The target was an Ig-like domain-containing protein from Araneoidea, possibly a single domain of it.

Target sequence: MKTVQFECEAKGSRPPAIISWRKGSYKLKNAETRVSAQGNVTTSTLTITATSDDNGKFLYCQADNPAIPGSAIEDGWKLDVHCR

Starting minibinder sequence: RPAPPEMIPPLLRLRRPDAGPRGRSTALELQIRRDEDGRPVLVGFRLRVEGASPEERREAERRAERQVARRRAALAQ

Predicted complex (target, then binder):
């Protein structure tokens, strides 16, 4: 069992991007989000305690520009939990 | 007439700051312009992958290409 921190950064969006996180299909709500003083960088930091149940699941971060429907982008990290 | 304001979707970067030897990061940028009707059109993308094995890089590229295709279709309706 390990505490792991992930960071998702969205740059260049106007208006500022809305960042959300998913583990598998489950939406996570416990992320810290900051927007830069210039308003053009949104950073979301998610801390999770990874367990063996998480092994093989994908953690996704989605950045959505609310002014451009359908433009949301996401990327993911396969959780590799070696707590056998 | 001056060009209307561009709506630029974010450059997404996913990284794990405390990962040590697993310090992989992936950055995906969508290149979006407006067509003649003012609708957003995806005209390209840029992917940068750092700290990844060749296999991990290929997987990231495949995911990005699939996502880009989906976004192109979604923007076109």
């Amino acid at each position: 069992m390990k505490t792991v921190q992930f960071e998702c950064e969205a740059k260049g969006s106007r208006p500022p991007a809305i960042i959300s996180w998913r583990k598998g299909s489950y939406k996570l709500k416990n992320a810290e989000t900051r927007v830069s003083a210039q308003g053009n960088v949104t950073t979301s930091t998610l801390t999770i305690t990874a367990t063996s149940d998480d092994n093989g699941k994908f953690l996704y971060c989605q950045a959505d520009n609310p002014a451009i429907p359908g433009s949301a982008i996401e990327d993911g990290w396969k959780l590799d939990v070696h707590c056998r | 007439r001056p060009a209307p304001p561009e709506m630029i979707p974010p450059l997404l970067r996913l990284r794990r700051p405390d990962a040590g030897p697993r310090g992989r990061s992936t950055a995906l940028e969508l290149q979006i312009r407006r067509d003649e009707d003012g609708r957003p059109v995806l005209v390209g993308f840029r992917l940068r992958v750092e700290g990844a094995s060749p296999e991990e890089r290929r997987e990231a590229e495949r995911r990005a290409e699939r996502q880009v295709a989906r976004r192109r279709a979604a923007l076109a309706q």

All structures and binding effects described here were computed, and none was measured.

The first variant changed binder glutamine 67 to glutamate. From the binder's helix, Gln67 had rested against target Ile73 and Glu74 and hydrogen-bonded to the Glu74 backbone. The variant ranked about the same as the starting design, which was kept. Glu67 preserved those contacts, probably through its similar shape, and bringing a negative charge near Glu74 carried no evident net cost.

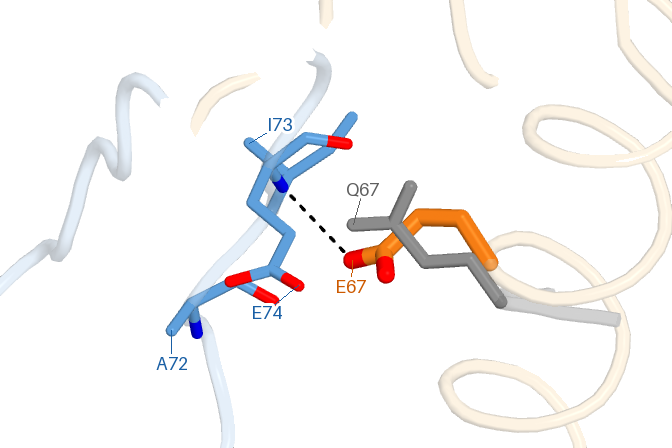
Binder glutamine 67 (gray) to glutamate (orange), with target Ala72, Ile73 and Glu74 in blue. In every panel, a dashed line is a polar contact in that particular model; the text goes by what most predictions agree on, which may be fewer bonds.

The next variant combined leucine 14 to phenylalanine with arginine 71 to isoleucine. Leu14, on the binder's first strand, had touched target Trp21, Gly76 and Trp77, while Arg71, on the helix, had lain against target Ala72 and hydrogen-bonded to its backbone. The calculation favored the pair, which became the best design so far. Phe14 kept the leucine's partners and added target Phe6, Cys61 and Asp75, and Ile71 settled against target Ser71. The ring may have filled this largely hydrophobic site better, although the variant could not separate the two edits.

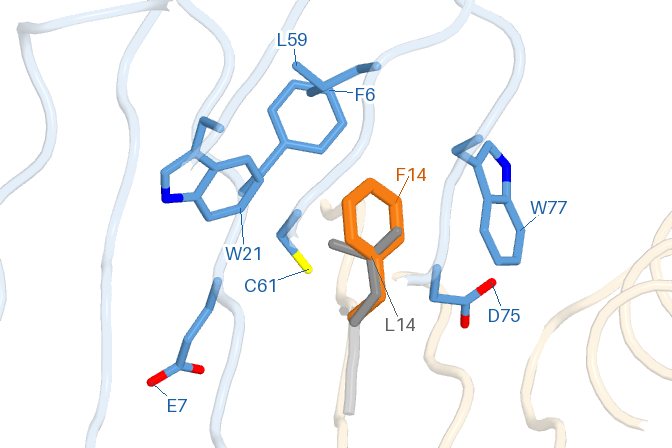
Binder leucine 14 to phenylalanine, among target Phe6, Trp21, Cys61, Asp75 and Trp77.

Binder phenylalanine 14, with that broad set of contacts, was then changed to tryptophan. Predicted binding was essentially unchanged, so Phe14 stayed. Trp14 met target Cys8, Asp75 and Trp77 but no longer Phe6, Trp21, Cys61 or Gly76. The site seemed to accommodate a larger ring without rewarding it.

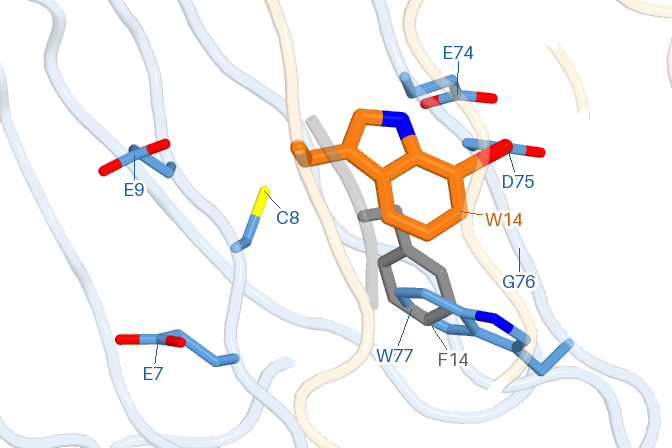
Binder phenylalanine 14 to tryptophan, with the old binder overlaid on the new pose, near target Cys8, Asp75 and Trp77.

Another edit took binder arginine 70 to isoleucine. In the best design so far, this helix residue had hydrogen-bonded to the backbone of target Ala72. The variant underperformed in silico and was dropped. Ile70 made no lasting contact with the target, which suggested that a short, nonpolar side chain could not replace arginine's reach and hydrogen bonding.

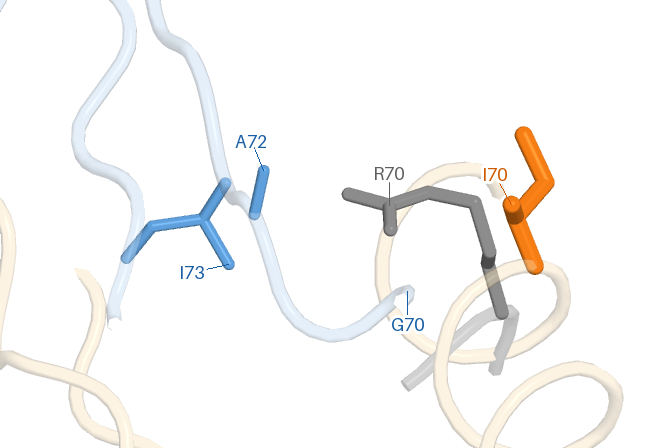
Binder arginine 70 to isoleucine, near target Gly70, Ala72 and Ile73.

Binder glutamine 67, which lay against target Glu74 and hydrogen-bonded to its backbone, was next changed to phenylalanine. This variant was predicted to bind much more weakly and was discarded. It could not be placed reliably on the target, leaving no new contacts to interpret. Since glutamate had been tolerated, the position may have needed a slender, polar side chain.

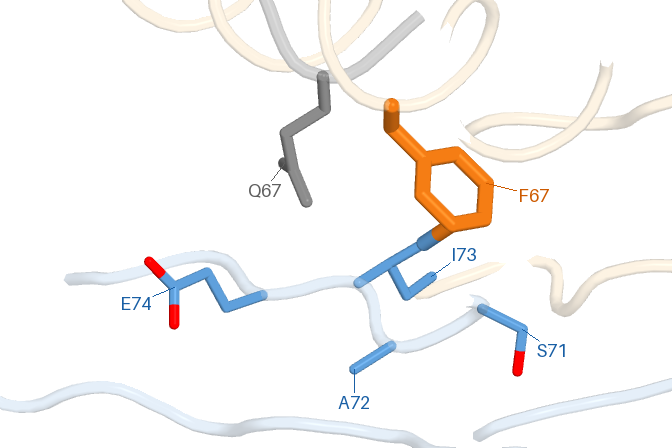
Binder glutamine 67 to phenylalanine, beside target Ser71, Ala72, Ile73 and Glu74.

The following variant paired arginine 15 to methionine with glutamine 67 to phenylalanine. On the binder's first strand, Arg15 had touched target Glu7 and paired with it backbone to backbone, while Gln67 had held its contacts with target Glu74. The pair ranked far lower than the best design so far and was set aside. Again the binding geometry was uncertain. Phe67 alone had been enough to cause this, so little could be learned about Met15.

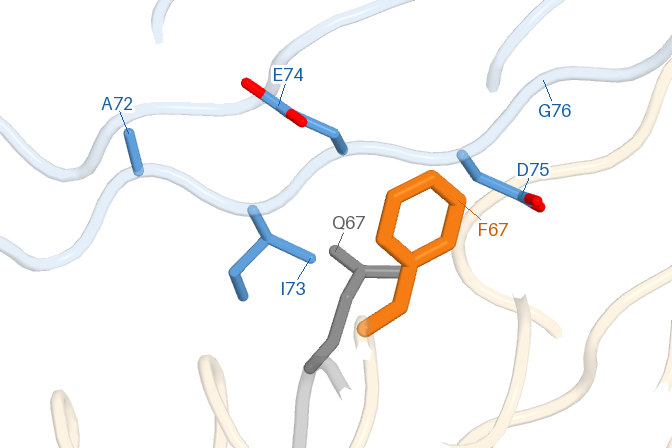
Binder glutamine 67 to phenylalanine in the two-edit variant, near target Ile73, Glu74 and Asp75.

Arginine 13 to aspartate and arginine 16 to phenylalanine came together, both on the binder's first strand. Arg13 had been hydrogen-bonded to target Glu9 through both backbones, and Arg16 had leaned on target Phe6 and Trp77. The calculation disfavored the combination, and both arginines were retained. Asp13 kept the backbone pairing but put a negative charge close to Glu9, while Phe16 touched the same aromatic residues as before. Charge repulsion was a plausible cause, though neither edit was tested alone.

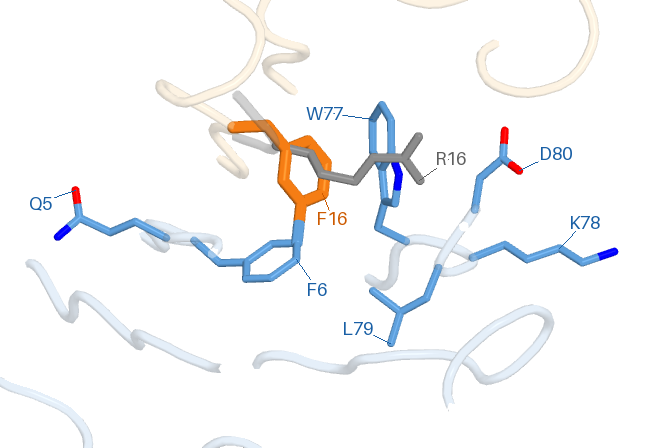
Binder arginine 16 to phenylalanine, near target Gln5, Phe6 and Trp77.

Next came binder proline 10 to tyrosine. In the best design so far, this first-strand proline had only grazed target Lys11 and Ile73. The variant was predicted to bind more tightly and took over as the best design so far. Tyr10 lay against target Ser13, Ala63, Asn65 and Ile73 and hydrogen-bonded to the backbone of Ala63, Asp64 and Asn65. A ring tipped with a hydroxyl apparently suited a site offering both packing surface and accessible backbone groups.

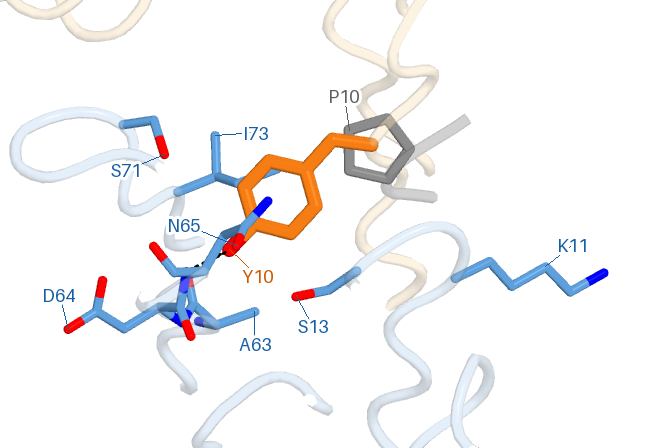
Binder proline 10 to tyrosine, among target Ser13, Ala63, Asp64, Asn65 and Ile73.

Three edits to the same binder strand followed together: proline 9 to aspartate, leucine 11 to threonine and leucine 12 to alanine. Pro9 had hardly reached target Lys11 and Gly12. Leu11 had rested on Lys11 and paired with its backbone, and Leu12 had contacted target Cys8, Cys61, Ile73 and Glu74. The variant ranked higher, and all three edits were carried forward. Asp9 remained peripheral, Thr11 kept only the backbone pairing, and Ala12 touched only Ile73. These reduced contacts did not explain the gain. Threonine's preference for strands might have helped, but no single edit could be credited.

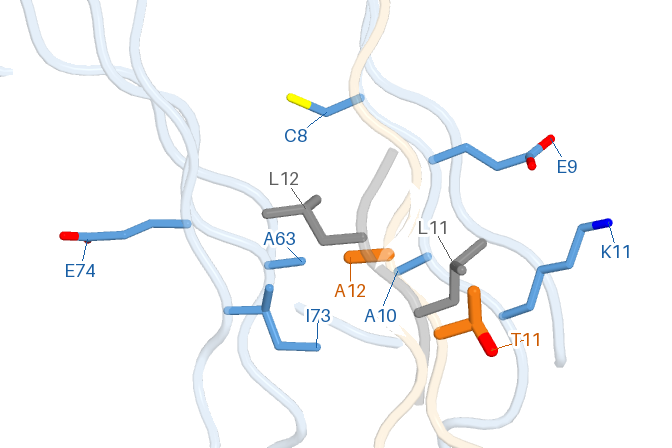
Binder leucine 12 to alanine and leucine 11 to threonine, near target Cys8, Ala10, Lys11 and Ile73.

Binder phenylalanine 14 was then changed to leucine, the starting residue. By now the ring lay against target Cys8, Cys61, Ile73, Glu74, Asp75 and Trp77. Weaker binding was predicted, so Phe14 remained. Leu14 touched target Trp21, Asp75, Gly76 and Trp77 but missed both cysteines, Ile73 and Glu74. Taken with the neutral tryptophan result, this suggested that the site preferred an aromatic ring to a smaller aliphatic group.

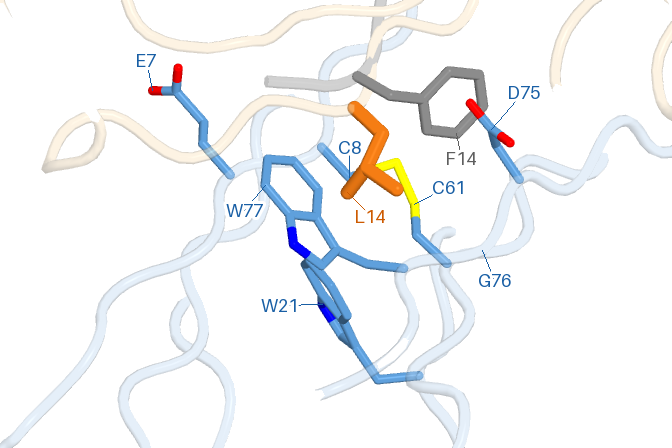
Binder phenylalanine 14 to leucine, among target Cys8, Trp21, Cys61, Asp75 and Trp77.

The next edit was binder aspartate 9 to alanine, at a position that had merely brushed target Lys11 and Gly12. The variant outperformed the best design so far by a wide margin in silico and replaced it. Ala9 was just as peripheral, so its own contacts offered no explanation. Elsewhere, binder Leu30 came to touch target Ser71 and binder Leu75 reached target Gly70, while Tyr10 lost its hydrogen bond to target Asp64. The effect may have been indirect, through how the binder folded or sat on the target.

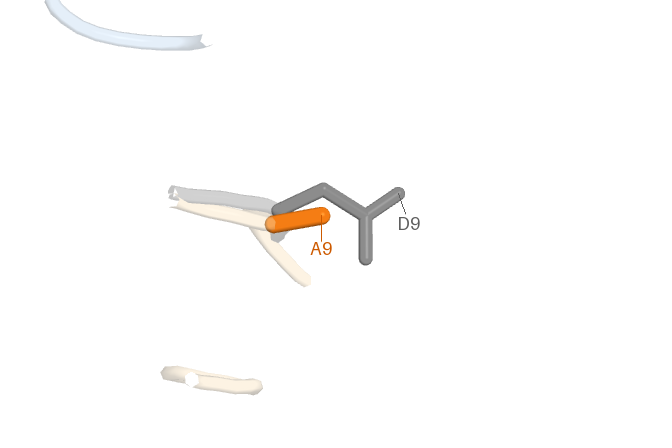
Binder aspartate 9 to alanine, with no target residue near enough to be drawn.

Binder tyrosine 10 was changed to valine. The tyrosine had been nestled against target Ala10, Ser13, Asn65 and Ile73, with a hydrogen bond to the Ala63 backbone. The calculation strongly disfavored the edit, and it was not kept. Val10 touched only Ile73, and the recently gained contacts of binder Leu30 and Leu75 disappeared. Valine was probably too short to fill the site, and it had no hydroxyl to offer.

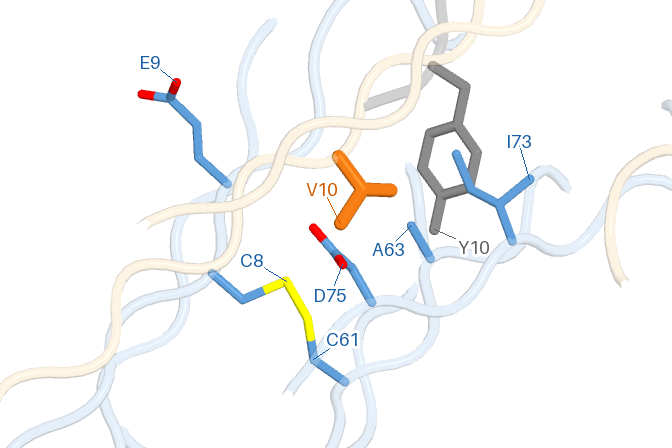
Binder tyrosine 10 to valine, with the old binder overlaid on the new pose, near target Cys61, Ala63 and Ile73.

Another variant joined tyrosine 10 to serine with threonine 11 to leucine. Binder Tyr10 had made the contacts just described, and binder Thr11 had paired with the backbone of target Lys11. This design ranked far lower and was abandoned. The binder shifted on the target: Ser10 reached only Ile73, Leu11 touched Lys11 without the backbone pairing, and binder Arg13 lost its pairing with target Glu9. Given the valine result, removing the ring was the likelier cause, although Leu11 may have contributed.

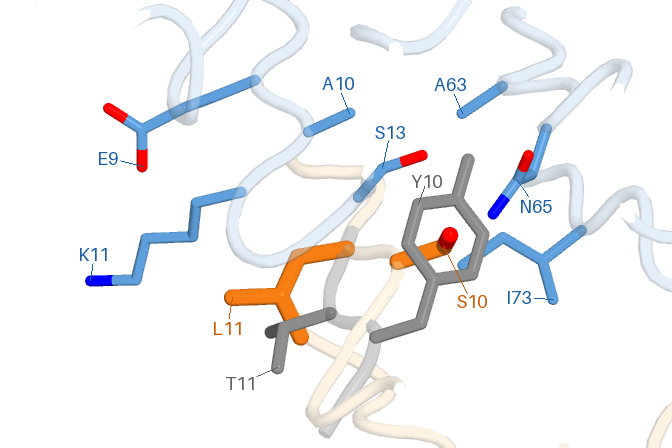
Binder tyrosine 10 to serine and threonine 11 to leucine, near target Lys11, Ser13, Ala63, Asn65 and Ile73.

In the loop after the binder's first strand, aspartate 18 was changed to glutamine. Asp18 had hydrogen-bonded to the backbone of target Gln5. The variant was predicted to bind more weakly, and the aspartate stayed. Gln18 made the same kind of bond, so the contacts left the decline unexplained.

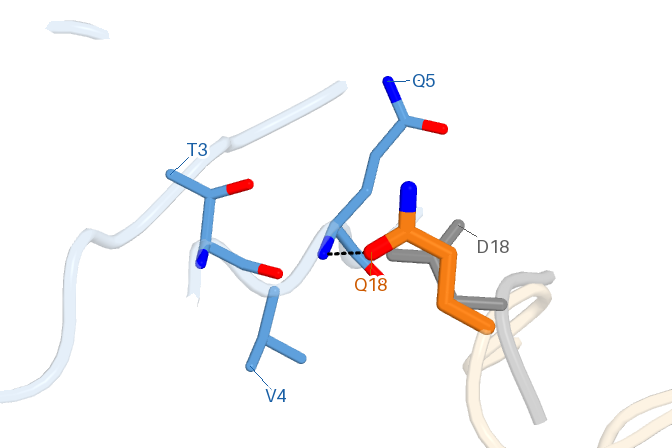
Binder aspartate 18 to glutamine, near target Thr3, Val4 and Gln5.

Binder arginine 15 to leucine altered a residue that both paired with the backbone of target Glu7 and formed a salt bridge with its side chain. The variant underperformed badly in silico and was rejected. Leu15 kept the backbone pairing and rested against Glu7 but could not form the salt bridge, pointing to the positive charge as an important contribution.

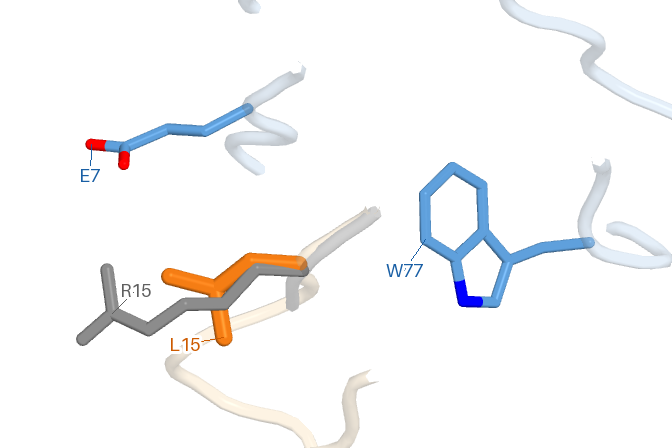
Binder arginine 15 to leucine, with target Glu7 and Trp77.

Binder proline 17, a loop residue that had lain against target Gln5, was changed to serine. The calculation disfavored this edit, and the proline was kept. Ser17 maintained the contact and added hydrogen bonding with the Gln5 backbone. Those additions did not account for the outcome, but losing proline's rigidity may have cost more than they supplied.

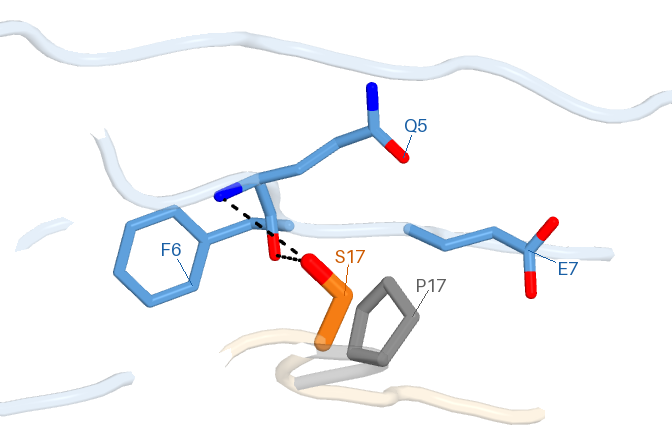
Binder proline 17 to serine, near target Gln5, Phe6 and Glu7.

The best design overall was the variant that introduced Ala9. It also carried Tyr10, Thr11, Ala12, Phe14 and Ile71, and it was predicted to bind much more tightly than the starting design, with a confidently modelled interface.

Final minibinder sequence: RPAPPEMIAYTARFRRPDAGPRGRSTALELQIRRDEDGRPVLVGFRLRVEGASPEERREAERRAERQVARIRAALAQ

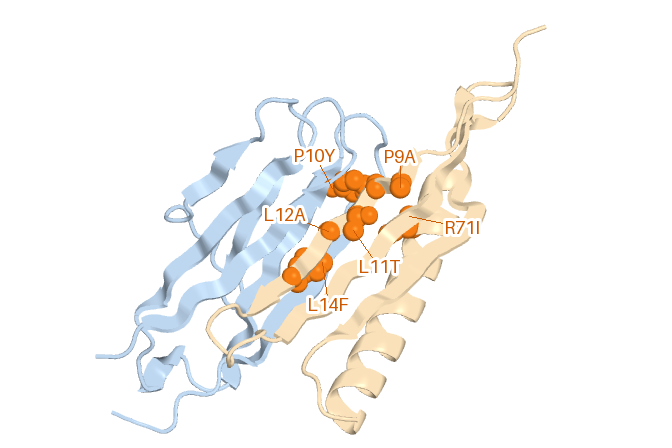
The final complex, with the target in pale blue, the binder in pale orange and side chains that differ from the start as orange spheres.

For this target, the predictions favored a binder strand that paired through positions 11, 13 and 15 with the backbone of target Lys11, Glu9 and Glu7. Two aromatic binder residues appeared to anchor it: tyrosine at 10, packing by target Ile73 and hydrogen-bonding to the Ala63 backbone, and phenylalanine or tryptophan at 14, beside target Cys8 and Trp77. Arginine was preferred at binder position 15, opposite Glu7, and alanine over aspartate at 9. Binder Thr11, Ala12 and Ile71 were favored only as parts of combined edits. On the helix, the predictions favored polar side chains able to reach the target backbone, with glutamine or glutamate at 67 and arginine at 70, and in the loop they favored keeping Pro17 and Asp18.

The calculations argued most strongly against small residues at binder position 10, leucine at 15 and phenylalanine at 67. They also disfavored leucine at 14, isoleucine at 70, and Asp13 combined with Phe16, which placed an acid opposite target Glu9.